# Side-chain recognition between a minibinder and a fungal target

The starting design is a helical minibinder of 73 residues. It rests its second and third helices against a fungal ribosomal protein/NADH dehydrogenase domain-containing protein, at a site where a helical surface meets a strand.

Target sequence: MRRSSTIDCQPSSPNSTTTMASRAIPKAVRELRLHLCQSGQGSAGARQYLVQNYAAIKSANPETPFLVREASGVPARLYARFERGLERSVDLEGASAADVEKRVSQLLSS

Starting binder sequence: SWEEIFRLYFGPFEKRRPTRAKIMMNAMREIIEKGGKNAKAAAYKKFRLFYDMFEDKKEGQRLIDKFIDKVFQ

The two are predicted to dock like this:
């Protein structure tokens, strides 16, 4: 038995605790559209999420369009268009920034 | 200051679209704070990622380009 091979020294197994991994958008996602209200309480979490993460998401995924619509009275919702015309969406109204991040990750992994 | 220039080109936009304006201001602030010989090129590289946040992409690109040119003229 070889015991001295440090090549096989147990690296930490990959884990999903790193929030930076949630910035990667699957290649199957062709377009993101985020709708929200510029001042409404129901969009506050989505606005915070967007301010904190938009630049990082675009830097990591420059080829994926990420359209944003800020308009009065628009409920917070994210739309993802996939290959073959499939589109899914998730409600973000009333969610905190942390909940928004979770819902976005769940939408994109489906 | 670059903030005054931003307000000159994006003032009405900032009033109606404050979240997108804040994203752009945070990006320019970071570029200016870092500084360096290539700050203008860094600004163009960063801000072209933002073109698709605009409903009218051509107008957004035009305003962004004018803003960057003015800040670093």
């Amino acid at each position: 038995m070889r015991r001295s091979s440090t090549i096989d020294c147990q690296p930490s197994s990959p884990n999903s605790t790193t929030t930076m991994a949630s910035r990667a958008i699957p290649k199957a996602v062709r377009e993101l559209r985020l709708h929200l209200c510029q001042s409404g309480q129901g969009s506050a979490g989505a606005r915070q999420y967007l301010v904190q993460n938009y630049a990082a998401i675009k830097s990591a995924n420059p080829e994926t369009p990420f359209l944003v619509r800020e308009a009065s009275g628009v409920p917070a919702r994210l739309y993802a268009r996939f290959e073959r015309g499939l589109e899914r969406s998730v409600d973000l109204e009333g969610a905190s920034a942390a909940d928004v991040e979770k819902r976005v990750s769940q939408l994109l992994s489906s | 200051s670059w903030e005054e220039i931003f307000r000159l080109y994006f003032g009405p936009f900032e009033k109606r679209r404050p979240t997108r304006a804040k994203i752009m201001m945070n990006a320019m602030r970071e570029i200016i704070e870092k500084g360096g010989k290539n700050a203008k090129a860094a600004a163009y590289k960063k801000f072209r990622l933002f073109y698709d946040m605009f409903e009218d992409k051509k107008e957004g690109q035009r305003l962004i380009d004018k803003f960057i040119d003015k800040v670093f003229q």

All structures and outcomes described here are computed predictions, not laboratory measurements.

On the binder's second helix, T19 and I23 together cover target R47, L50, V51 and Y54, while T19 and R20 hydrogen-bond to target E70. On its third helix, L49, F50 and M53 lie along the target's surface from Y54 to P62, and D52 pairs with target K58.

Each mutant is compared with the reference, meaning the best design so far, which is initially the starting design.

## Mutant 1: R20I and D52Y

Binder R20 forms a salt bridge with target E70 and hydrogen-bonds to the V68 backbone. Binder D52 pairs with target K58 and hydrogen-bonds to Y54 and the F66 backbone. Replacing both is predicted to destabilize the complex.

I20 and Y52 still touch the target, but these polar side-chain links disappear. Their loss is the likely cost, although the two substitutions cannot be judged separately.

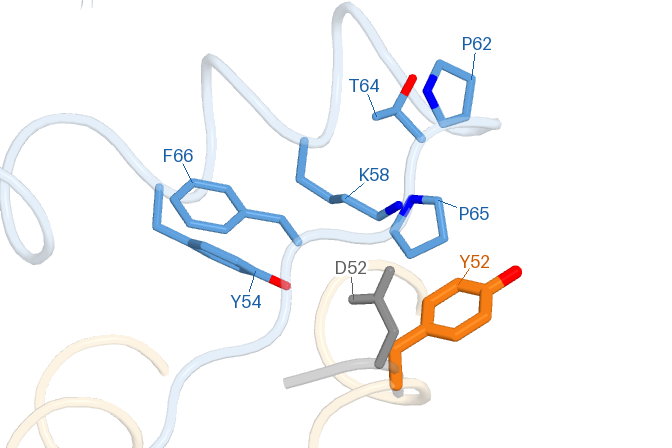
D52Y beside target Y54, K58 and F66, with the old side chain in gray, the new one in orange and target residues in blue. In every panel, a dashed line is a polar contact in that particular model; the text counts only contacts that most of the models share.

## Mutant 2: K22I

Binder K22, on the second helix, leans against target V51. Isoleucine here is predicted to be neutral, and the reference stands. I22 meets the same valine, suggesting that the hydrocarbon part of lysine already supplies what this contact needs.

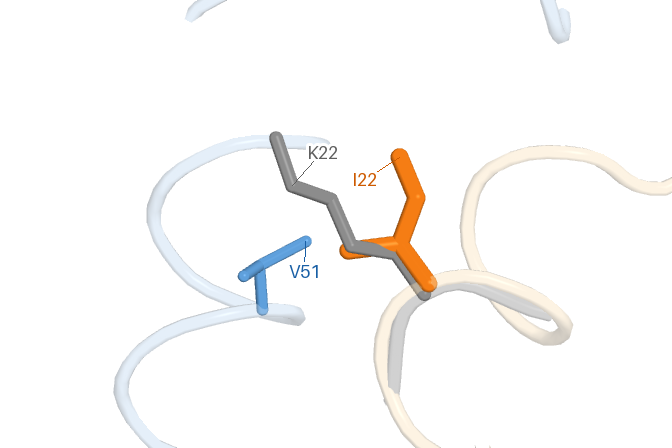
K22I next to target V51.

## Mutant 3: R20K and I23E

Lysine replaces binder R20, the partner of target E70, and glutamate replaces I23, which nestles among target L50, V51 and Y54. The mutant is predicted to bind far worse.

Its placement is too uncertain for contacts to be described. Burying a carboxylate in a hydrophobic patch is a plausible cause, but R20K may contribute.

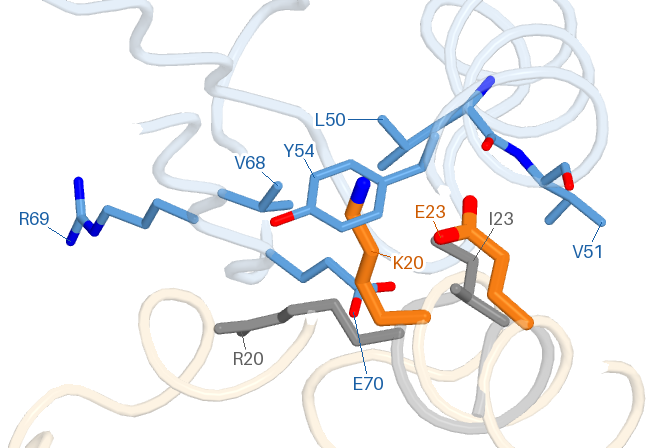
R20K and I23E, laid onto the reference's pose, with target L50, V51, Y54 and E70.

## Mutant 4: T19S

Binder T19 fits against target R47, L50 and E70, and bonds to E70 through both backbone and side chain. With serine, the modelled interaction gets weaker.

S19 keeps only the backbone hydrogen bond, and binder D52 loses its bond to target F66. Threonine's methyl group probably fills space that serine leaves empty.

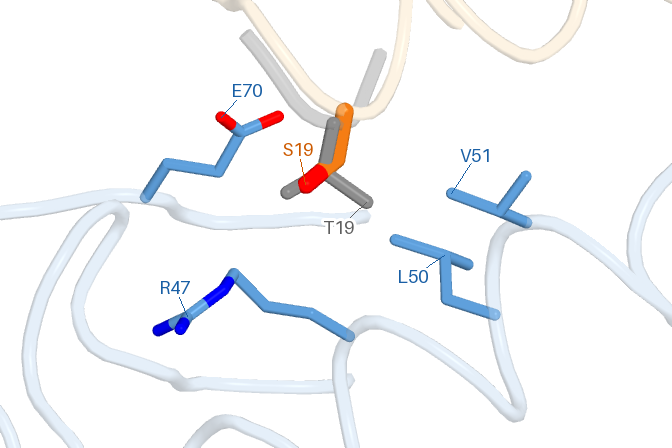
T19S among target R47, L50, V51 and E70.

## Mutant 5: R16E

Binder R16, on the first helix, only grazes target Q38 and E70. Reversing its charge is predicted to be beneficial, and R16E enters the reference.

E16 is just as peripheral, while binder D52 gains contact with target L67. A more favorable charge balance near the target's basic residues is possible, but the local contacts do not explain the gain.

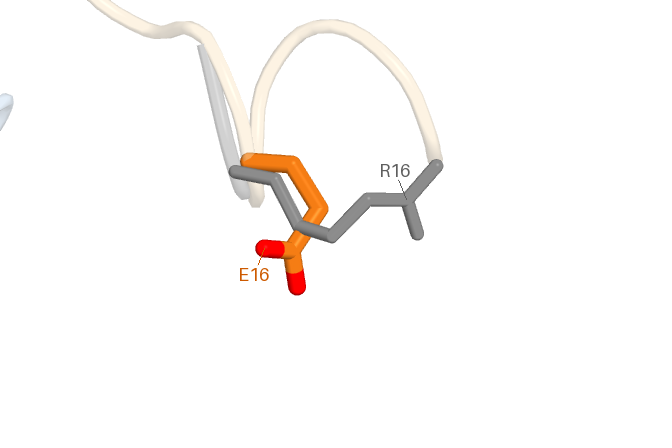
R16E, with no target residue close enough to be drawn.

## Mutant 6: T19W and D52T

Tryptophan replaces binder T19 beside target R47, L50 and E70, and threonine replaces D52, which bonds to target K58 and F66. This pair comes out far behind in the prediction.

W19 reaches target V68, but binder positions 19 and 20 lose their backbone bonds to E70, and T52 scarcely reaches the target. Crowding by the indole and loss of the aspartate's salt bridge could both be responsible.

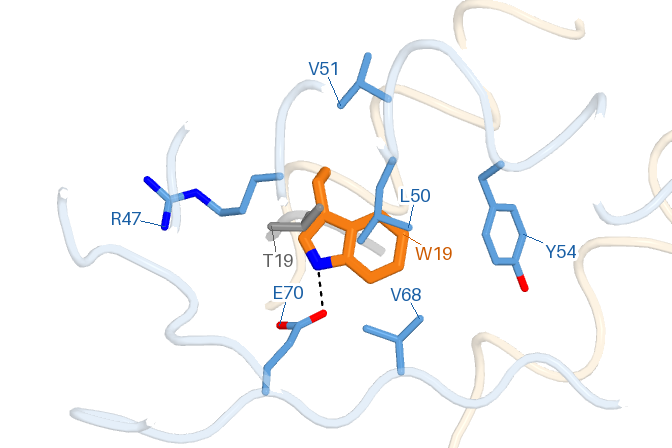
T19W with target R47, L50, V68 and E70.

## Mutant 7: E55Y

Binder E55 lies in a loop, only just reaching target R69 in the current reference. Tyrosine is predicted to be deleterious.

Y55 rests against R69, but contacts from binder R20 to target E70 and from binder D52 to target L67 lapse. The ring may be a poor exchange for a negative charge near arginine.

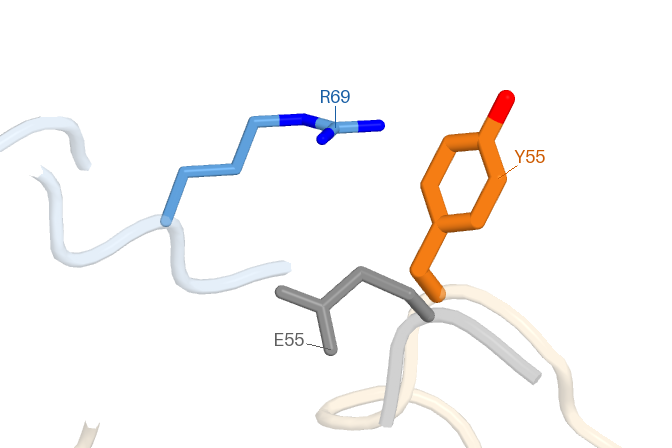
E55Y beside target R69.

## Mutant 8: R17N

Binder R17, in the loop before the second helix, makes marginal contact with target E70. Asparagine leaves the modelled interaction essentially unchanged and is not retained.

N17 is equally marginal. The neighboring contacts lost with E55Y lapse here too, which suggests that they matter little by themselves.

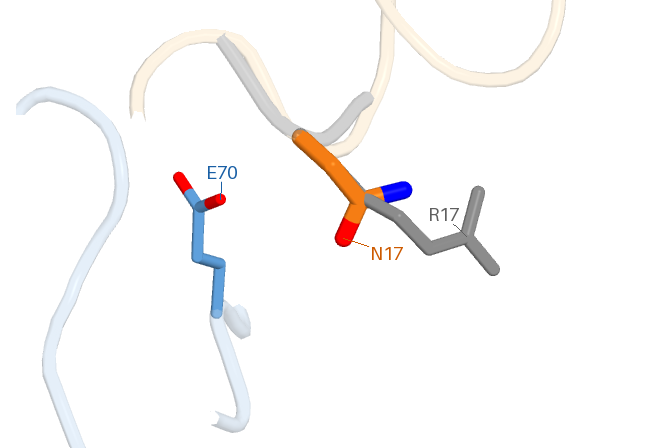
R17N near target E70.

## Mutant 9: T19V

Valine puts a methyl group in place of the hydroxyl of binder T19, which sits against target R47 and L50 and hydrogen-bonds to E70. The substitution is predicted to stabilize the complex and is carried forward.

V19 keeps contact with R47 and E70, including the backbone bond, though it loses L50 in this model. Taken with the serine result, this suggests that a compact, branched shape matters more than a hydroxyl, which is costly to strip of water.

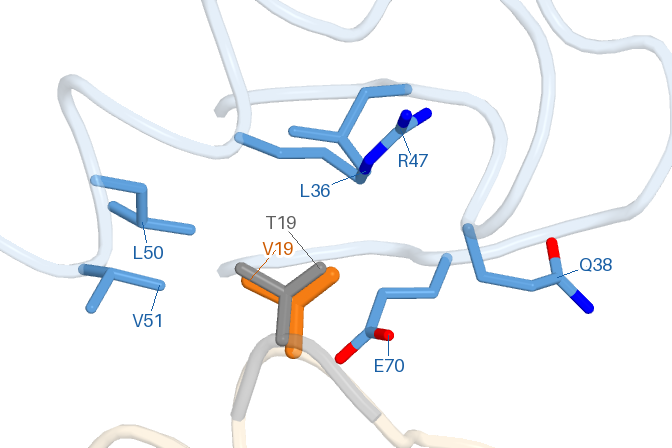
T19V surrounded by target L36, R47, L50 and E70.

## Mutant 10: P18K and V19N

At the start of the second helix, binder P18 touches target Q38, and V19 touches R47 and E70. With lysine and asparagine in their places, the design is predicted to bind worse.

K18 meets target S39, and N19 adds hydrogen bonds to E70 and the Q38 backbone. These may not repay the cost of burying an amide, and losing proline may also loosen the helix start.

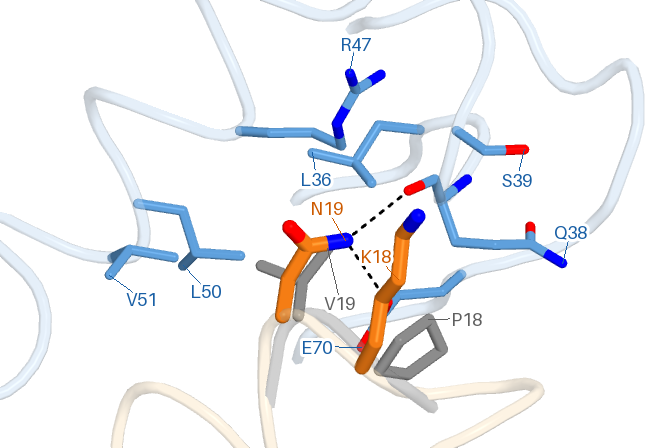
V19N and P18K with target Q38, S39, R47 and E70.

## Mutant 11: L49Q

Binder L49, on the third helix, lies across target K58 and S59. Glutamine comes out behind in the prediction. Q49 has the same neighbors, so the likely difference is chemical: an amide suits the hydrocarbon stem of K58 less well than leucine does.

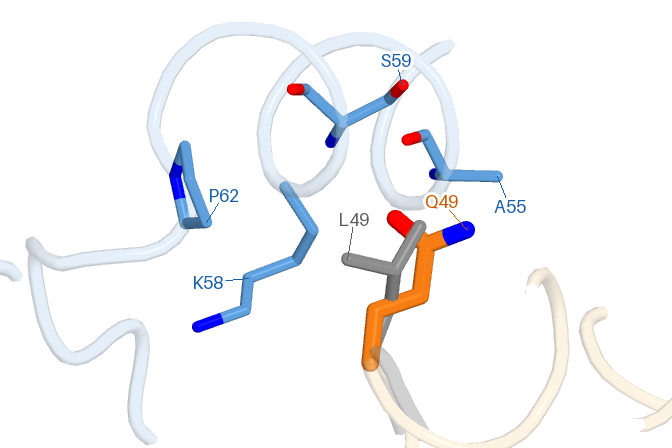
L49Q facing target A55, K58, S59 and P62.

## Mutant 12: L49W

Tryptophan now replaces binder L49 against target K58 and S59. The modelled interaction gets much weaker.

W49 extends to target P62, but binder D52 loses its hydrogen bond to the target's F66 backbone. The bulky ring probably disturbs the seating of the third helix.

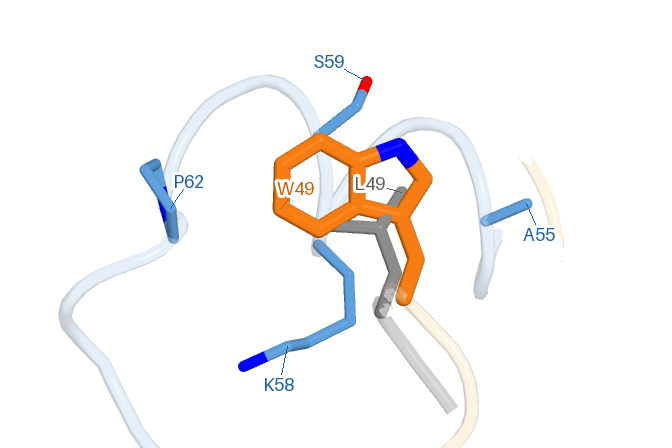
L49W beside target K58, S59 and P62.

## Mutant 13: L49M

Methionine offers a flexible, unbranched alternative to binder L49 at target K58 and S59. It is predicted to be deleterious, so leucine stays.

M49 keeps both neighbors, but the bond from binder D52 to target F66 is again absent. Hydrophobicity alone seems insufficient here, and leucine's shape probably matters too.

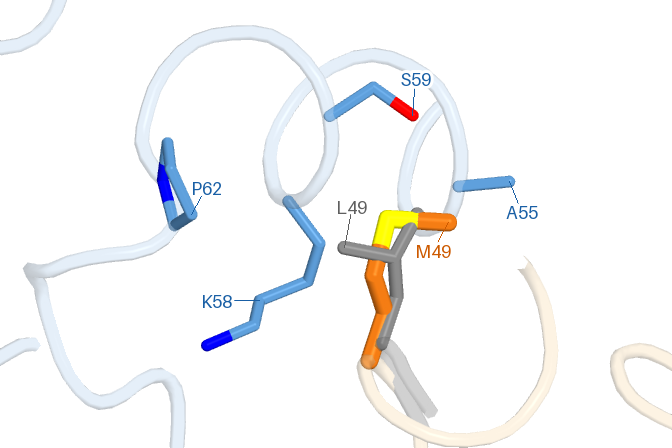
L49M against target K58 and S59.

## Mutant 14: R20A and M53L

Alanine truncates binder R20, which bonds to target E70 and V68, while leucine replaces M53, which touches target Y54. The mutant comes out ahead in the prediction, and both substitutions join the reference.

A20 gives up the salt bridge but keeps the backbone bond to E70, and L53 touches both Y54 and V68. Binder E16, R17 and D52 gain contacts with target Q38, E70 and F66, respectively. Leucine may take up room vacated by arginine, though neither substitution can be credited alone.

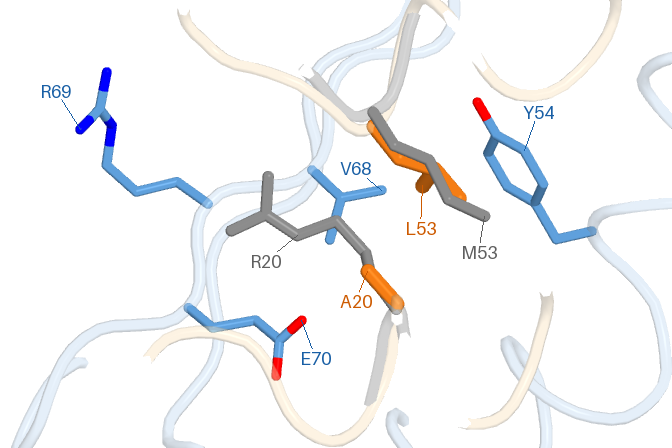
R20A and M53L with target Y54, V68, R69 and E70.

## Mutant 15: R17Q

Binder R17 now touches target E70 and bonds to the V68 backbone, but lies near the like charge of R69. Glutamine is predicted to be neutral and is not kept.

Q17 bonds to the E70 backbone instead. Binder D52 gains a bond to target R69, while I23 loses contact with target V51. These gains and losses may cancel.

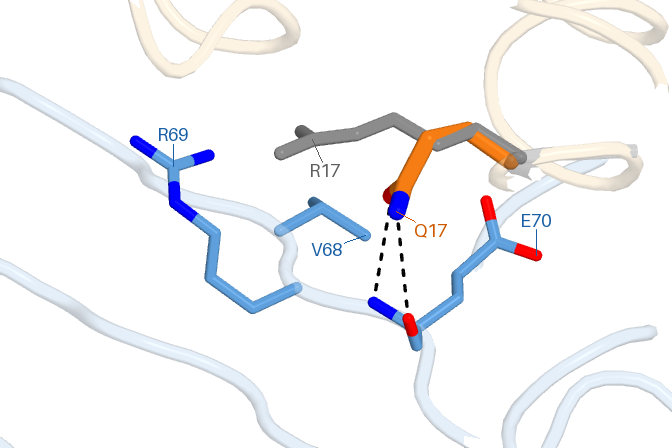
R17Q alongside target V68, R69 and E70.

## Mutant 16: K22R

Arginine preserves the charge of binder K22, beside target V51. The mutant is predicted to bind about as well as the reference, which is retained. R22 makes the same contact, consistent with a tolerant position at the rim of the interface.

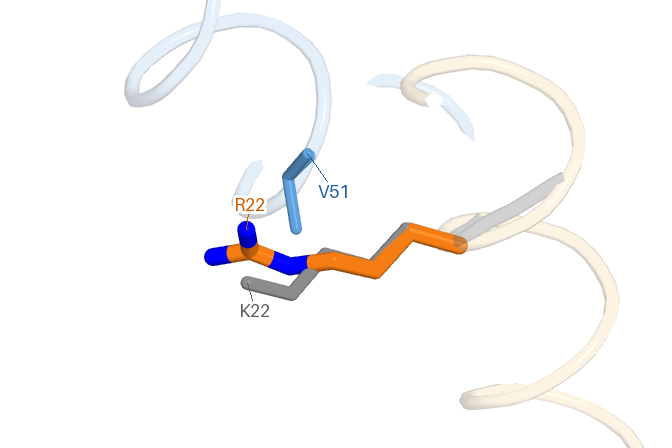
K22R next to target V51.

## Mutant 17: L53H

Binder L53 spans target Y54 and V68. Histidine is predicted to destabilize the complex.

H53 keeps only Y54, and binder D52 loses contact with target P65. A flat, polar ring probably fits this nonpolar surface less well than leucine.

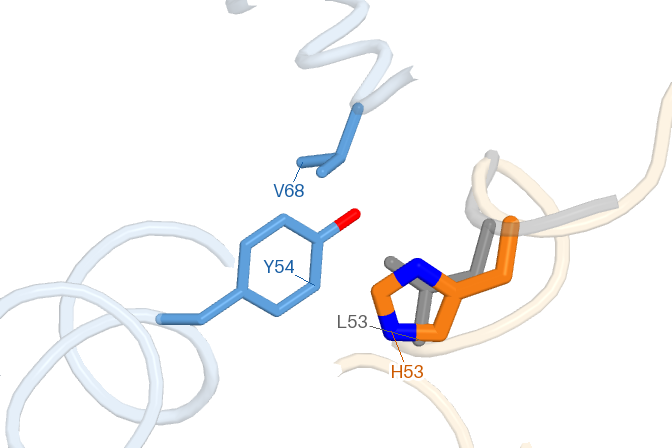
L53H with target Y54 and V68.

## Mutant 18: E16Q and I23F

Binder E16 bonds through its backbone to target Q38, and I23 sits among target L50, V51 and Y54. Changing them to glutamine and phenylalanine is predicted to be strongly deleterious.

Q16 loses that bond. F23 keeps its neighbors, but binder V19 parts from target L50, and binder D52 fits less closely against target P65 and F66. The larger ring may wedge the surfaces apart, although removing the charge at position 16 could also count.

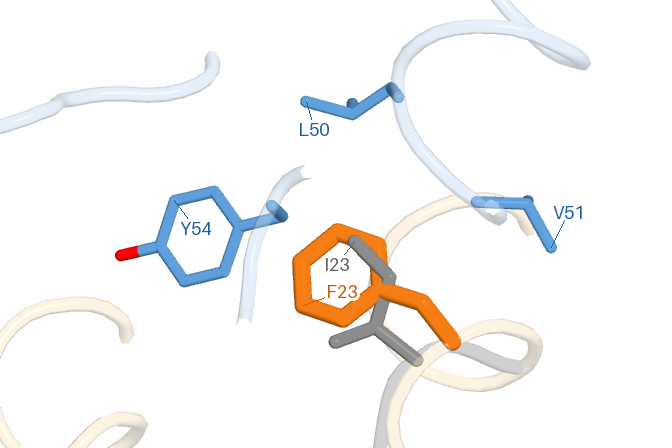
I23F among target L50, V51 and Y54.

## Mutant 19: P18L and E55Y

Binder P18 touches target Q38, and E55 forms a salt bridge with target R69 in this reference. With leucine and tyrosine, the mutant is predicted to bind worse.

Both new residues keep those neighbors and add hydrogen bonds to target E70, which also pairs with binder R17. However, the R69 salt bridge and binder E16's bond to Q38 disappear. The result agrees with that of E55Y alone, leaving the effect of P18L uncertain.

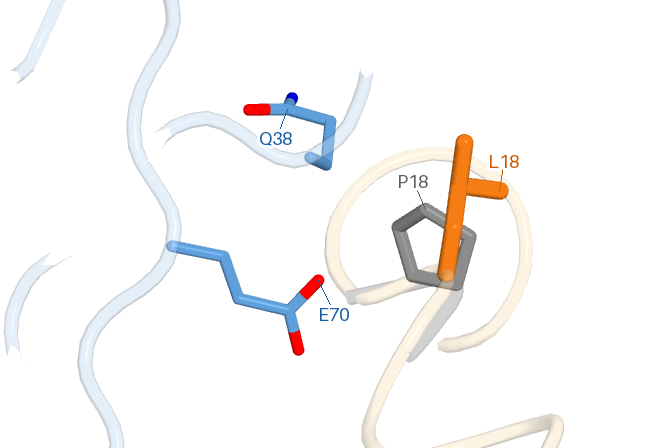
P18L near target Q38 and E70.

## What the target wants from a binder

The best design is mutant 14, which carries R16E, T19V, R20A and M53L. It has a confidently modelled interface and is predicted to bind far better than the starting design.

Final binder sequence: SWEEIFRLYFGPFEKERPVAAKIMMNAMREIIEKGGKNAKAAAYKKFRLFYDLFEDKKEGQRLIDKFIDKVFQ

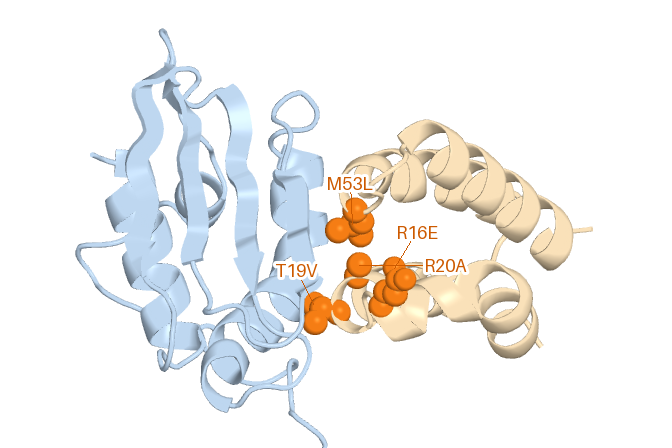
The final complex, with the target in pale blue, the binder in pale orange and side chains that differ from the start as orange spheres.

The predictions favor branched, nonpolar side chains of moderate size at the center of the interface. These are binder V19 against target R47, L50 and E70, I23 against L50, V51 and Y54, L49 against K58 and S59, and L53 against Y54 and V68. Binder F50 also covers target Y54 and A55, though no mutant tests it.

Around this center, they favor backbone hydrogen bonds from binder positions 19 and 20 to target E70, and alanine suffices at 20 when paired with L53. They also favor acidic binder residues: E16, E55 opposite target R69, and probably D52 opposite target K58 and the F66 backbone, although D52 is only ever changed alongside another residue. Binder positions 17 and 22 tolerate the alternatives tried, and neither mutant that replaces P18 gives a reason to abandon proline.

The predictions argue against serine at binder position 19, glutamine, methionine and especially tryptophan at 49, histidine at 53 and tyrosine at 55. With less certainty, the double mutants warn against large aromatic rings at 19 or 23, an amide at 19 and a charge at 23. On this surface, the fit of a side chain appears to matter more than how many contacts it adds.